# Fitting a nanobody to a molybdopterin synthase sulfur carrier subunit

A protein surface that mixes greasy and charged groups poses an awkward problem: a binder must shield the greasy parts from water without burying a polar group that has no partner. The target here, the molybdopterin synthase sulfur carrier subunit from Bacteroidota, offers such a mixture, with aromatic rings, aliphatic side chains and an arginine near a flexible-looking tail. All structures and outcomes below come from structure prediction, so real binding may differ.

The target sequence: MIIKVLLFGVLAEKAGKEELKIENISSLDELNKHINDKYPSFKNIQFRFSVNRILISGNKKLKEGDEVAMLPPFAGG

The starting nanobody: EVQLVESGGGLVQAGGSLRLFCAASGFTVSSYDMAWLRQAPGKRREWVALILKNGLRFYADSVKDRFTISRDNAKNTVSLQMNSLKPEDTAIYFCARISNDYADLWGQGTQVTVSS

The two are predicted to dock like this:
């Protein structure tokens, strides 16, 4: 299963690209662990996940074809 | 001068619809990521919807499939179409400009009240 991960803001700048393709990930928790392990340039950068353009505040199972985005924090209380 | 002014709020019954508008002065809305946020009495301000410079749109889970953010570059406005309104949507709604991944400009807000 391949997950497309869109990068925005400082994350895209640090990665030098706007998109990652990641295999063998079936949940946001697994994705977060993979990001922490494989992308040290993202260390200490706050971000939120979205799935299919909806912000997710906890874990979510991922399906083939899901679009994940990593968004820097925006204003909000 | 640089400012944002929200309008279109009001009283509506549950299940109803409203459209909010955000008029920008002193800058071009298409040059920034723009957002709608809301604050209910006694609660923290929460973001509701985001439209990026490139046109991508993102929504909070609580409003998915009910709210739509749009941008009108000719009128220099951002709007929020709110359908299937619930009493939980009662709040002051704010338009915000995003610069460097944070809001740096806010409007005064417009009140939306949804009665059951």

Numbering runs sequentially along each chain, not by an antibody scheme. At the start, the nanobody's CDR2 loop lies against target F8 and the stretch from R53 to L55, CDR3 meets target P72 to F74, and the framework touches target I54, L55 and the tail. Each trial is made on, and compared with, the best design so far, called the template.

## F58Y

What does a hydroxyl do on the ring of binder F58, in CDR2? It makes the modelled interaction weaker. The phenylalanine rests against target F8, S50, R53 and L71, whereas the tyrosine variant has no reliable placement. The hydroxyl may be hard to accommodate in this largely nonpolar spot, and the template keeps F58.

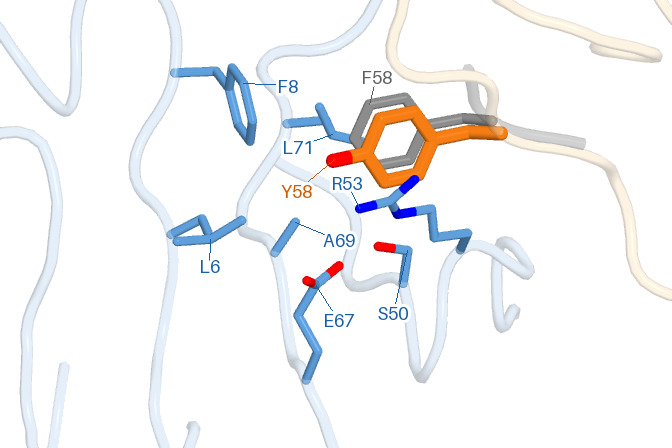
F58Y near target F8, S50, R53 and L71, with the old side chain in gray, the new one in orange and target residues in blue. In every panel, a dashed line is a polar contact in that particular model; the discussion ignores those that don't recur across predictions.

## F58V

How does a small, branched side chain fare at the same position? The modelled interaction weakens with F58V, and the docking becomes uncertain. Valine is nonpolar, but probably too short to reach from target F8 to L71 as the ring does.

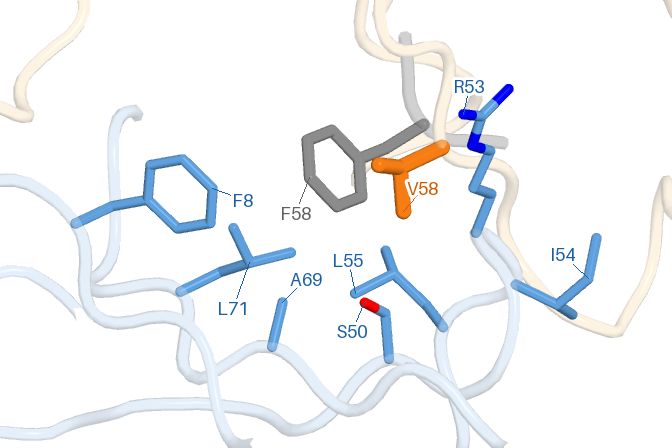
F58V with target F8, S50, R53, A69 and L71.

## F58Y/A103S

What happens when F58Y is paired with A103S in CDR3? The pair gives a weaker modelled interaction. Binder A103 only grazes target A75 in the template, and the variant has no dependable pose. Since F58Y loses ground alone, we learn only that serine does not rescue it.

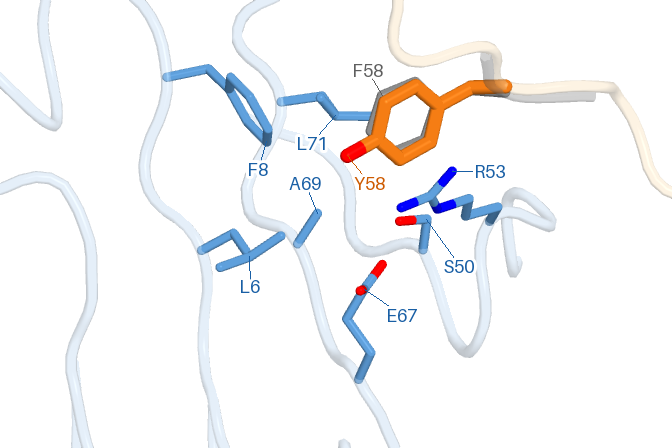
F58Y with target F8, S50, R53 and L71.

## F58D

What about a negative charge at binder position 58? With F58D, the modelled interaction is weaker. Aspartate could in principle pair with target R53, but no trustworthy complex emerges. It likely costs too much to replace a ring beside target F8 and L71 with a group that prefers water.

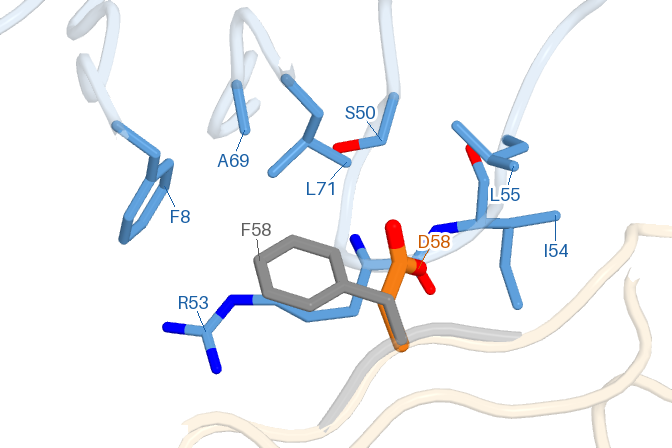
F58D, laid onto the earlier design's pose, with target F8, S50, R53 and L71.

## Y102F

What comes of removing the hydroxyl from binder Y102, in CDR3? The modelled interaction is about the same. Tyrosine sits against target P73, while phenylalanine brushes P73, F74 and G76. The hydroxyl appears dispensable, but with nothing gained, the template stays.

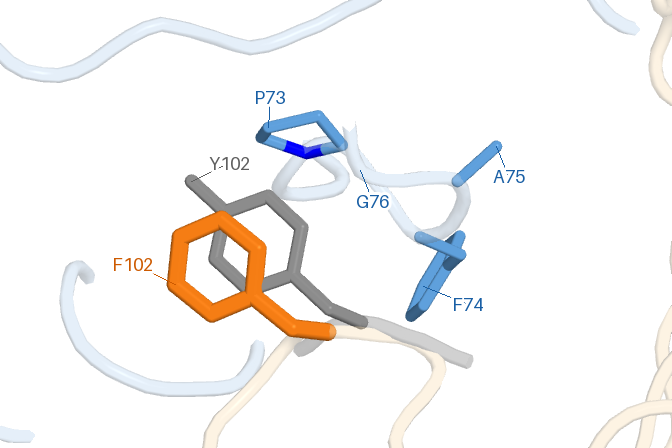
Y102F with target P73, F74 and G76.

## L52I

Does it matter where the side chain branches at binder position 52, in CDR2? L52I leaves the modelled interaction essentially unchanged. Both isomers lean on target F8, and in the variant the binder's framework W47 also meets target F74. Either aliphatic shape seems to serve, and leucine remains.

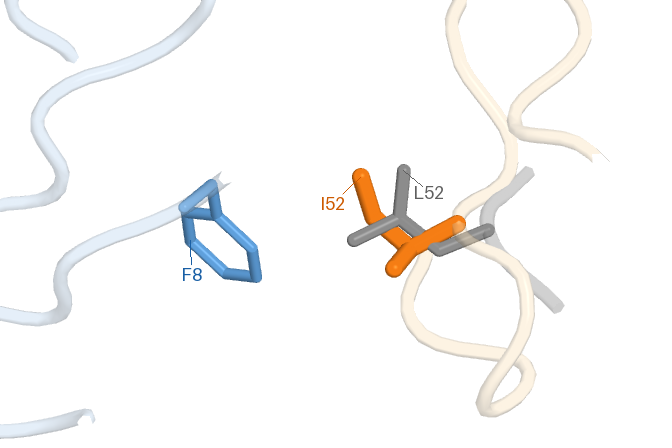
L52I beside target F8.

## Y59V

What follows when binder Y59, in CDR2, becomes valine? Little changes in the modelled interaction. Both residues hydrogen-bond through their backbone to the backbone of target R53 and L55. Such bonds need no particular side chain, which probably explains the tolerance. Y59 stays in the template.

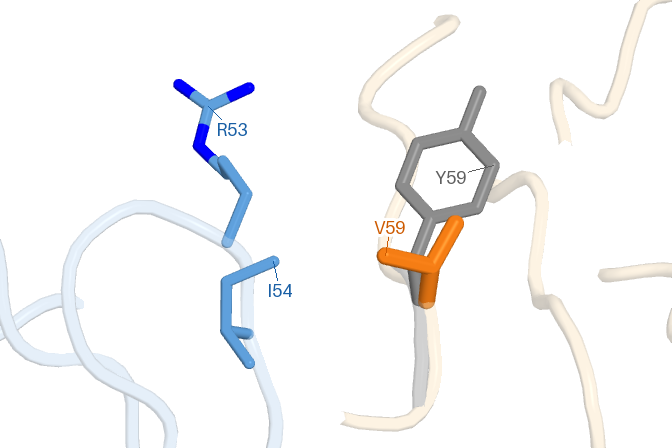
Y59V with target R53 and I54.

## L52H/F58Y

How do L52H and F58Y behave together in CDR2? The modelled interaction gets weaker. Both original residues touch target F8, and with more polar replacements the binder finds no convincing position. F58Y is unfavorable on its own, so histidine's share cannot be separated.

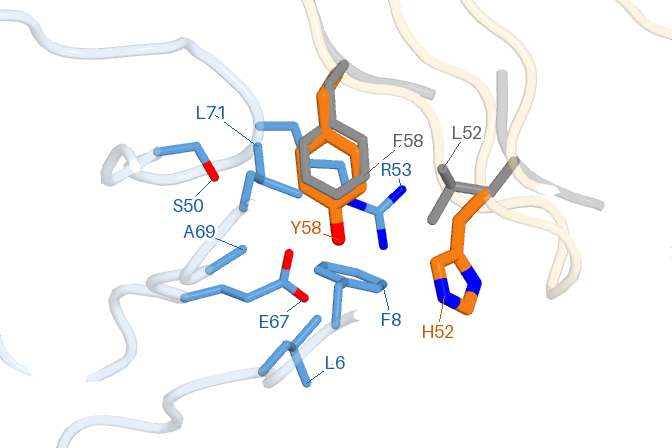
L52H/F58Y with target F8, S50, R53 and L71.

## F58E

What does glutamate do at binder position 58? F58E weakens the modelled interaction. It reaches farther than aspartate, yet the binding geometry is again unresolved. A possible charge pair with target R53 apparently cannot replace the ring's packing against F8 and L71.

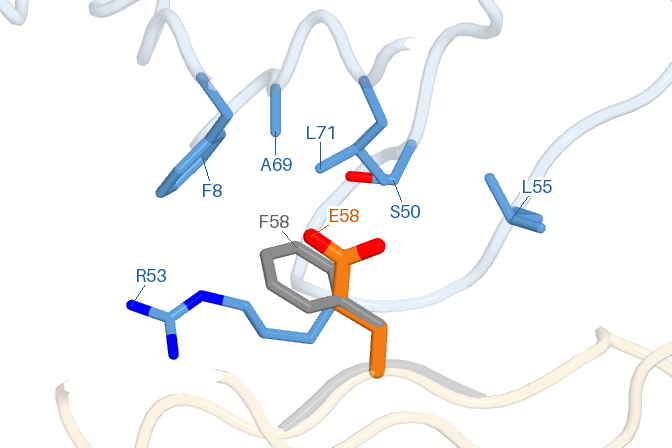
F58E, laid onto the earlier design's pose, with target F8, S50, R53 and L71.

## L56Y/D101S

What results from L56Y in CDR2 with D101S in CDR3? A weaker modelled interaction results. In the template, binder L56 lies against target F8 and R53, and binder D101 against target P72. The variant cannot be placed with confidence, and either the bulkier ring or the lost carboxylate could be responsible.

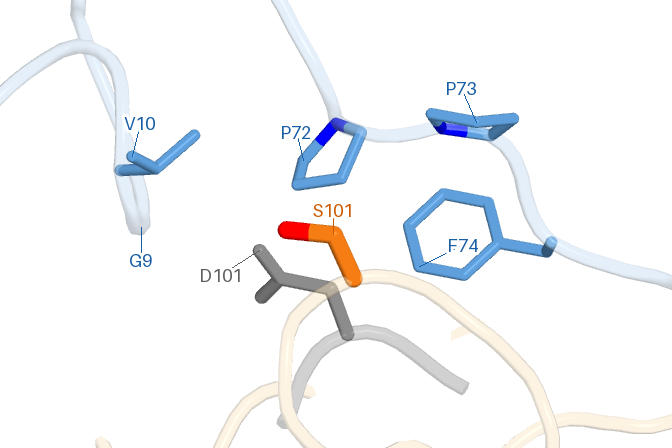
D101S with target G9, V10, P72, P73 and F74.

## L50F/L56R

Where do the CDR2 substitutions L50F and L56R lead? They lead to a weaker modelled interaction, with no settled pose. Binder L50 normally contacts target F74, where a ring might crowd, and arginine at binder position 56 would bring a like charge near target R53. Both explanations are plausible, but neither is isolated.

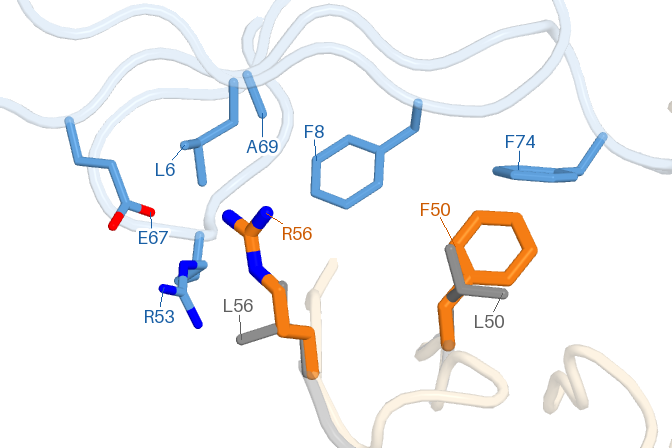
L50F/L56R, laid onto the earlier design's pose, with target F8, R53 and F74.

## L50S/Y59H

What is the effect of L50S with Y59H, also in CDR2? The modelled interaction is weaker, and the arrangement of the two chains is doubtful. Serine removes the nonpolar side chain that meets target F74. Because binder position 59 works through its backbone and accepts valine, L50S is the likelier cause, though this is an inference.

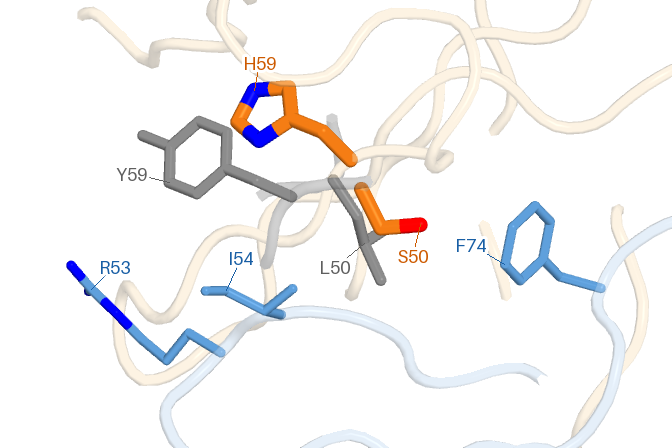
L50S/Y59H with target R53, I54 and F74.

## D33W

What happens when binder D33, in CDR1, becomes tryptophan? The modelled interaction gets stronger. Aspartate has no lasting contact with the target, whereas the indole settles against target F8 and P72. Binder W47 also picks up target F74, although that contact brought no clear gain with L52I. The benefit probably comes from a broad ring covering nonpolar surface, and D33W enters the template.

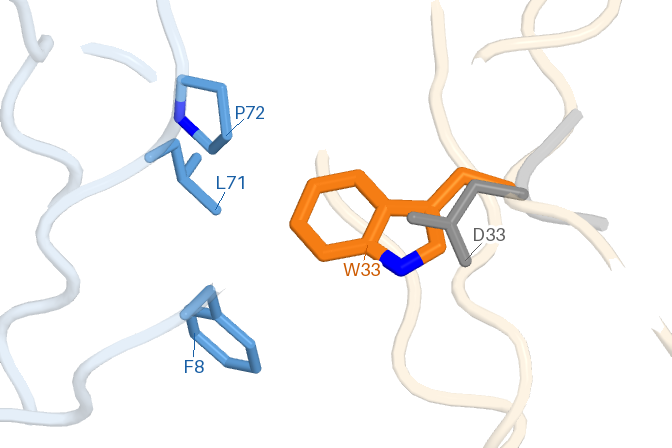
D33W with target F8, L71 and P72.

## L56M

How does methionine compare with leucine at binder position 56? L56M makes the modelled interaction much stronger. In the template containing W33, leucine contacts target R53 but no longer F8, while methionine reaches both. Its longer, flexible chain and polarizable sulfur may let it fit between an aromatic ring and an arginine. The template now carries D33W/L56M.

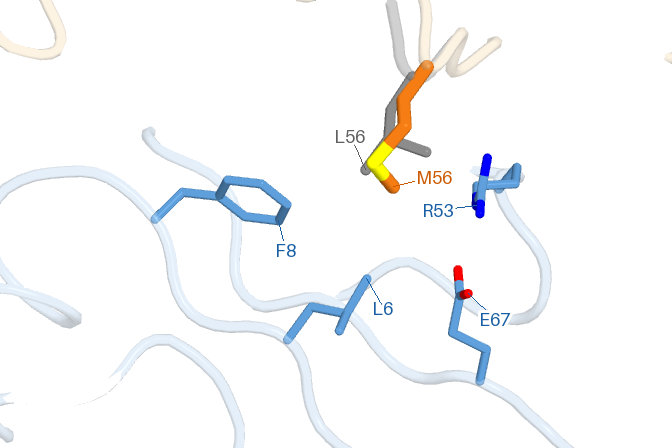
L56M with target L6, F8, R53 and E67.

## M56D/F58W

What do M56D and F58W do together in CDR2? The modelled interaction becomes far weaker. Aspartate forms a salt bridge with target R53 but gives up methionine's contact with target F8. Tryptophan keeps the phenylalanine's contacts with target F8, R53, A69 and L71, and hydrogen-bonds to S50.

The new polar bonds look attractive, yet lost cover on target F8, strain from the larger ring, or both may outweigh them. The template retains M56 and F58.

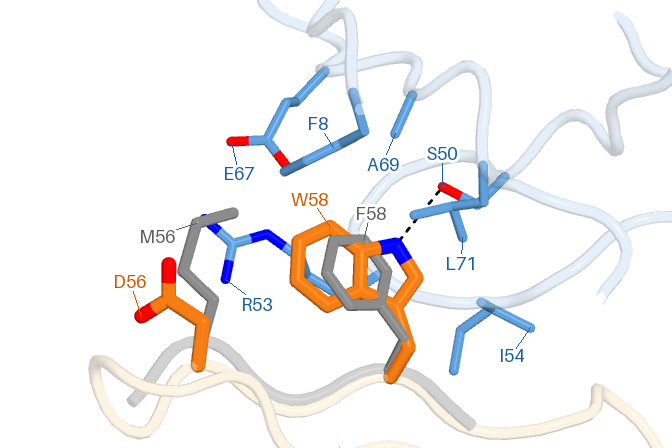
M56D/F58W with target F8, S50, R53, A69 and L71.

## L52R

How does arginine fare at binder position 52? L52R leaves the modelled interaction much weaker. Leucine rests on target F8, and with arginine there is no credible docked structure. Given that isoleucine was tolerated earlier, this position seems to suit a compact nonpolar group better than a long, charged one.

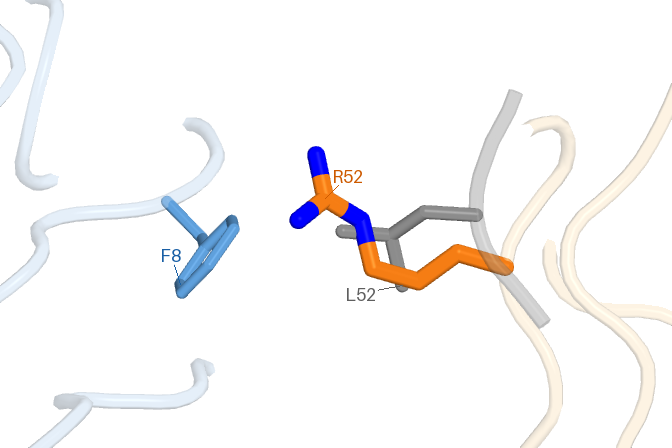
L52R beside target F8.

## Y59D

What does a carboxylate do at binder position 59? The modelled interaction holds roughly steady with Y59D. The backbone hydrogen bonds to target R53 and L55 persist, as they do with valine, again suggesting that the main chain does the work. The template is unchanged.

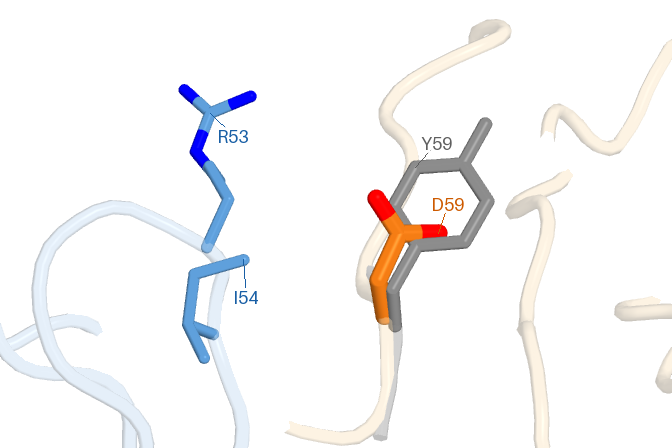
Y59D with target R53 and I54.

## Y102R/A103V

What comes of changing the CDR3 neighbors together, as Y102R/A103V? The modelled interaction grows stronger, and both substitutions join the template. Each position only skims target F74, before and after, so the contacts do not explain the gain. Neither substitution can be credited separately.

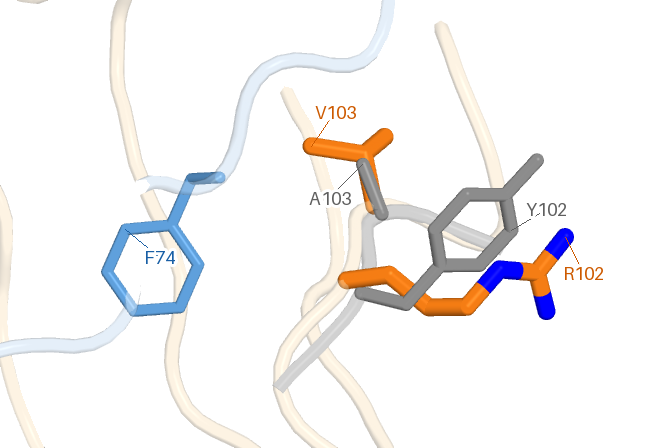
Y102R/A103V beside target F74.

## The resulting design

The best design carries D33W/L56M/Y102R/A103V. Its modelled interaction is much stronger than that of the starting nanobody, and its interface is predicted with confidence.

Its sequence: EVQLVESGGGLVQAGGSLRLFCAASGFTVSSYWMAWLRQAPGKRREWVALILKNGMRFYADSVKDRFTISRDNAKNTVSLQMNSLKPEDTAIYFCARISNDRVDLWGQGTQVTVSS

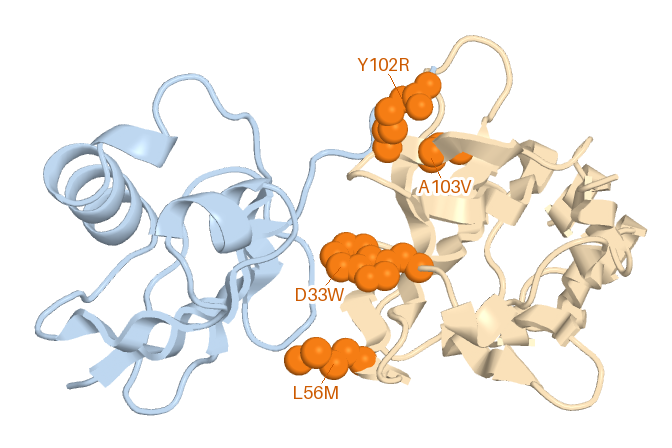
The whole final complex, with the target in pale blue, the binder in pale orange and side chains that differ from the start as orange spheres.

## What this target wants from a binder

Above all, the predictions favor nonpolar cover around target F8, supplied by binder W33, L52, M56 and F58. Position 33 suits a broad aromatic ring that also reaches target P72. Position 52 takes leucine or isoleucine, and position 56 does best with methionine, spanning target F8 and R53. At position 58, phenylalanine also meets target S50, R53, A69 and L71, and no replacement tried matches it.

Target F74 anchors another nonpolar patch, met by binder W47, L50 and I98. Alongside, binder position 59 pairs with the backbone of target R53 and L55 and tolerates tyrosine, valine or aspartate. Binder D61 and K64 lie against target I54, while binder D101 touches target P72 and hydrogen-bonds to the backbone of V10. Arginine and valine at binder positions 102 and 103 are favored as a pair, for reasons that remain unclear.

The predictions argue against a smaller, hydroxylated or acidic side chain at binder position 58, and against arginine at position 52. They also counsel caution about trading packing on target F8 for a salt bridge to R53, since an added polar bond does not guarantee a stronger modelled interaction.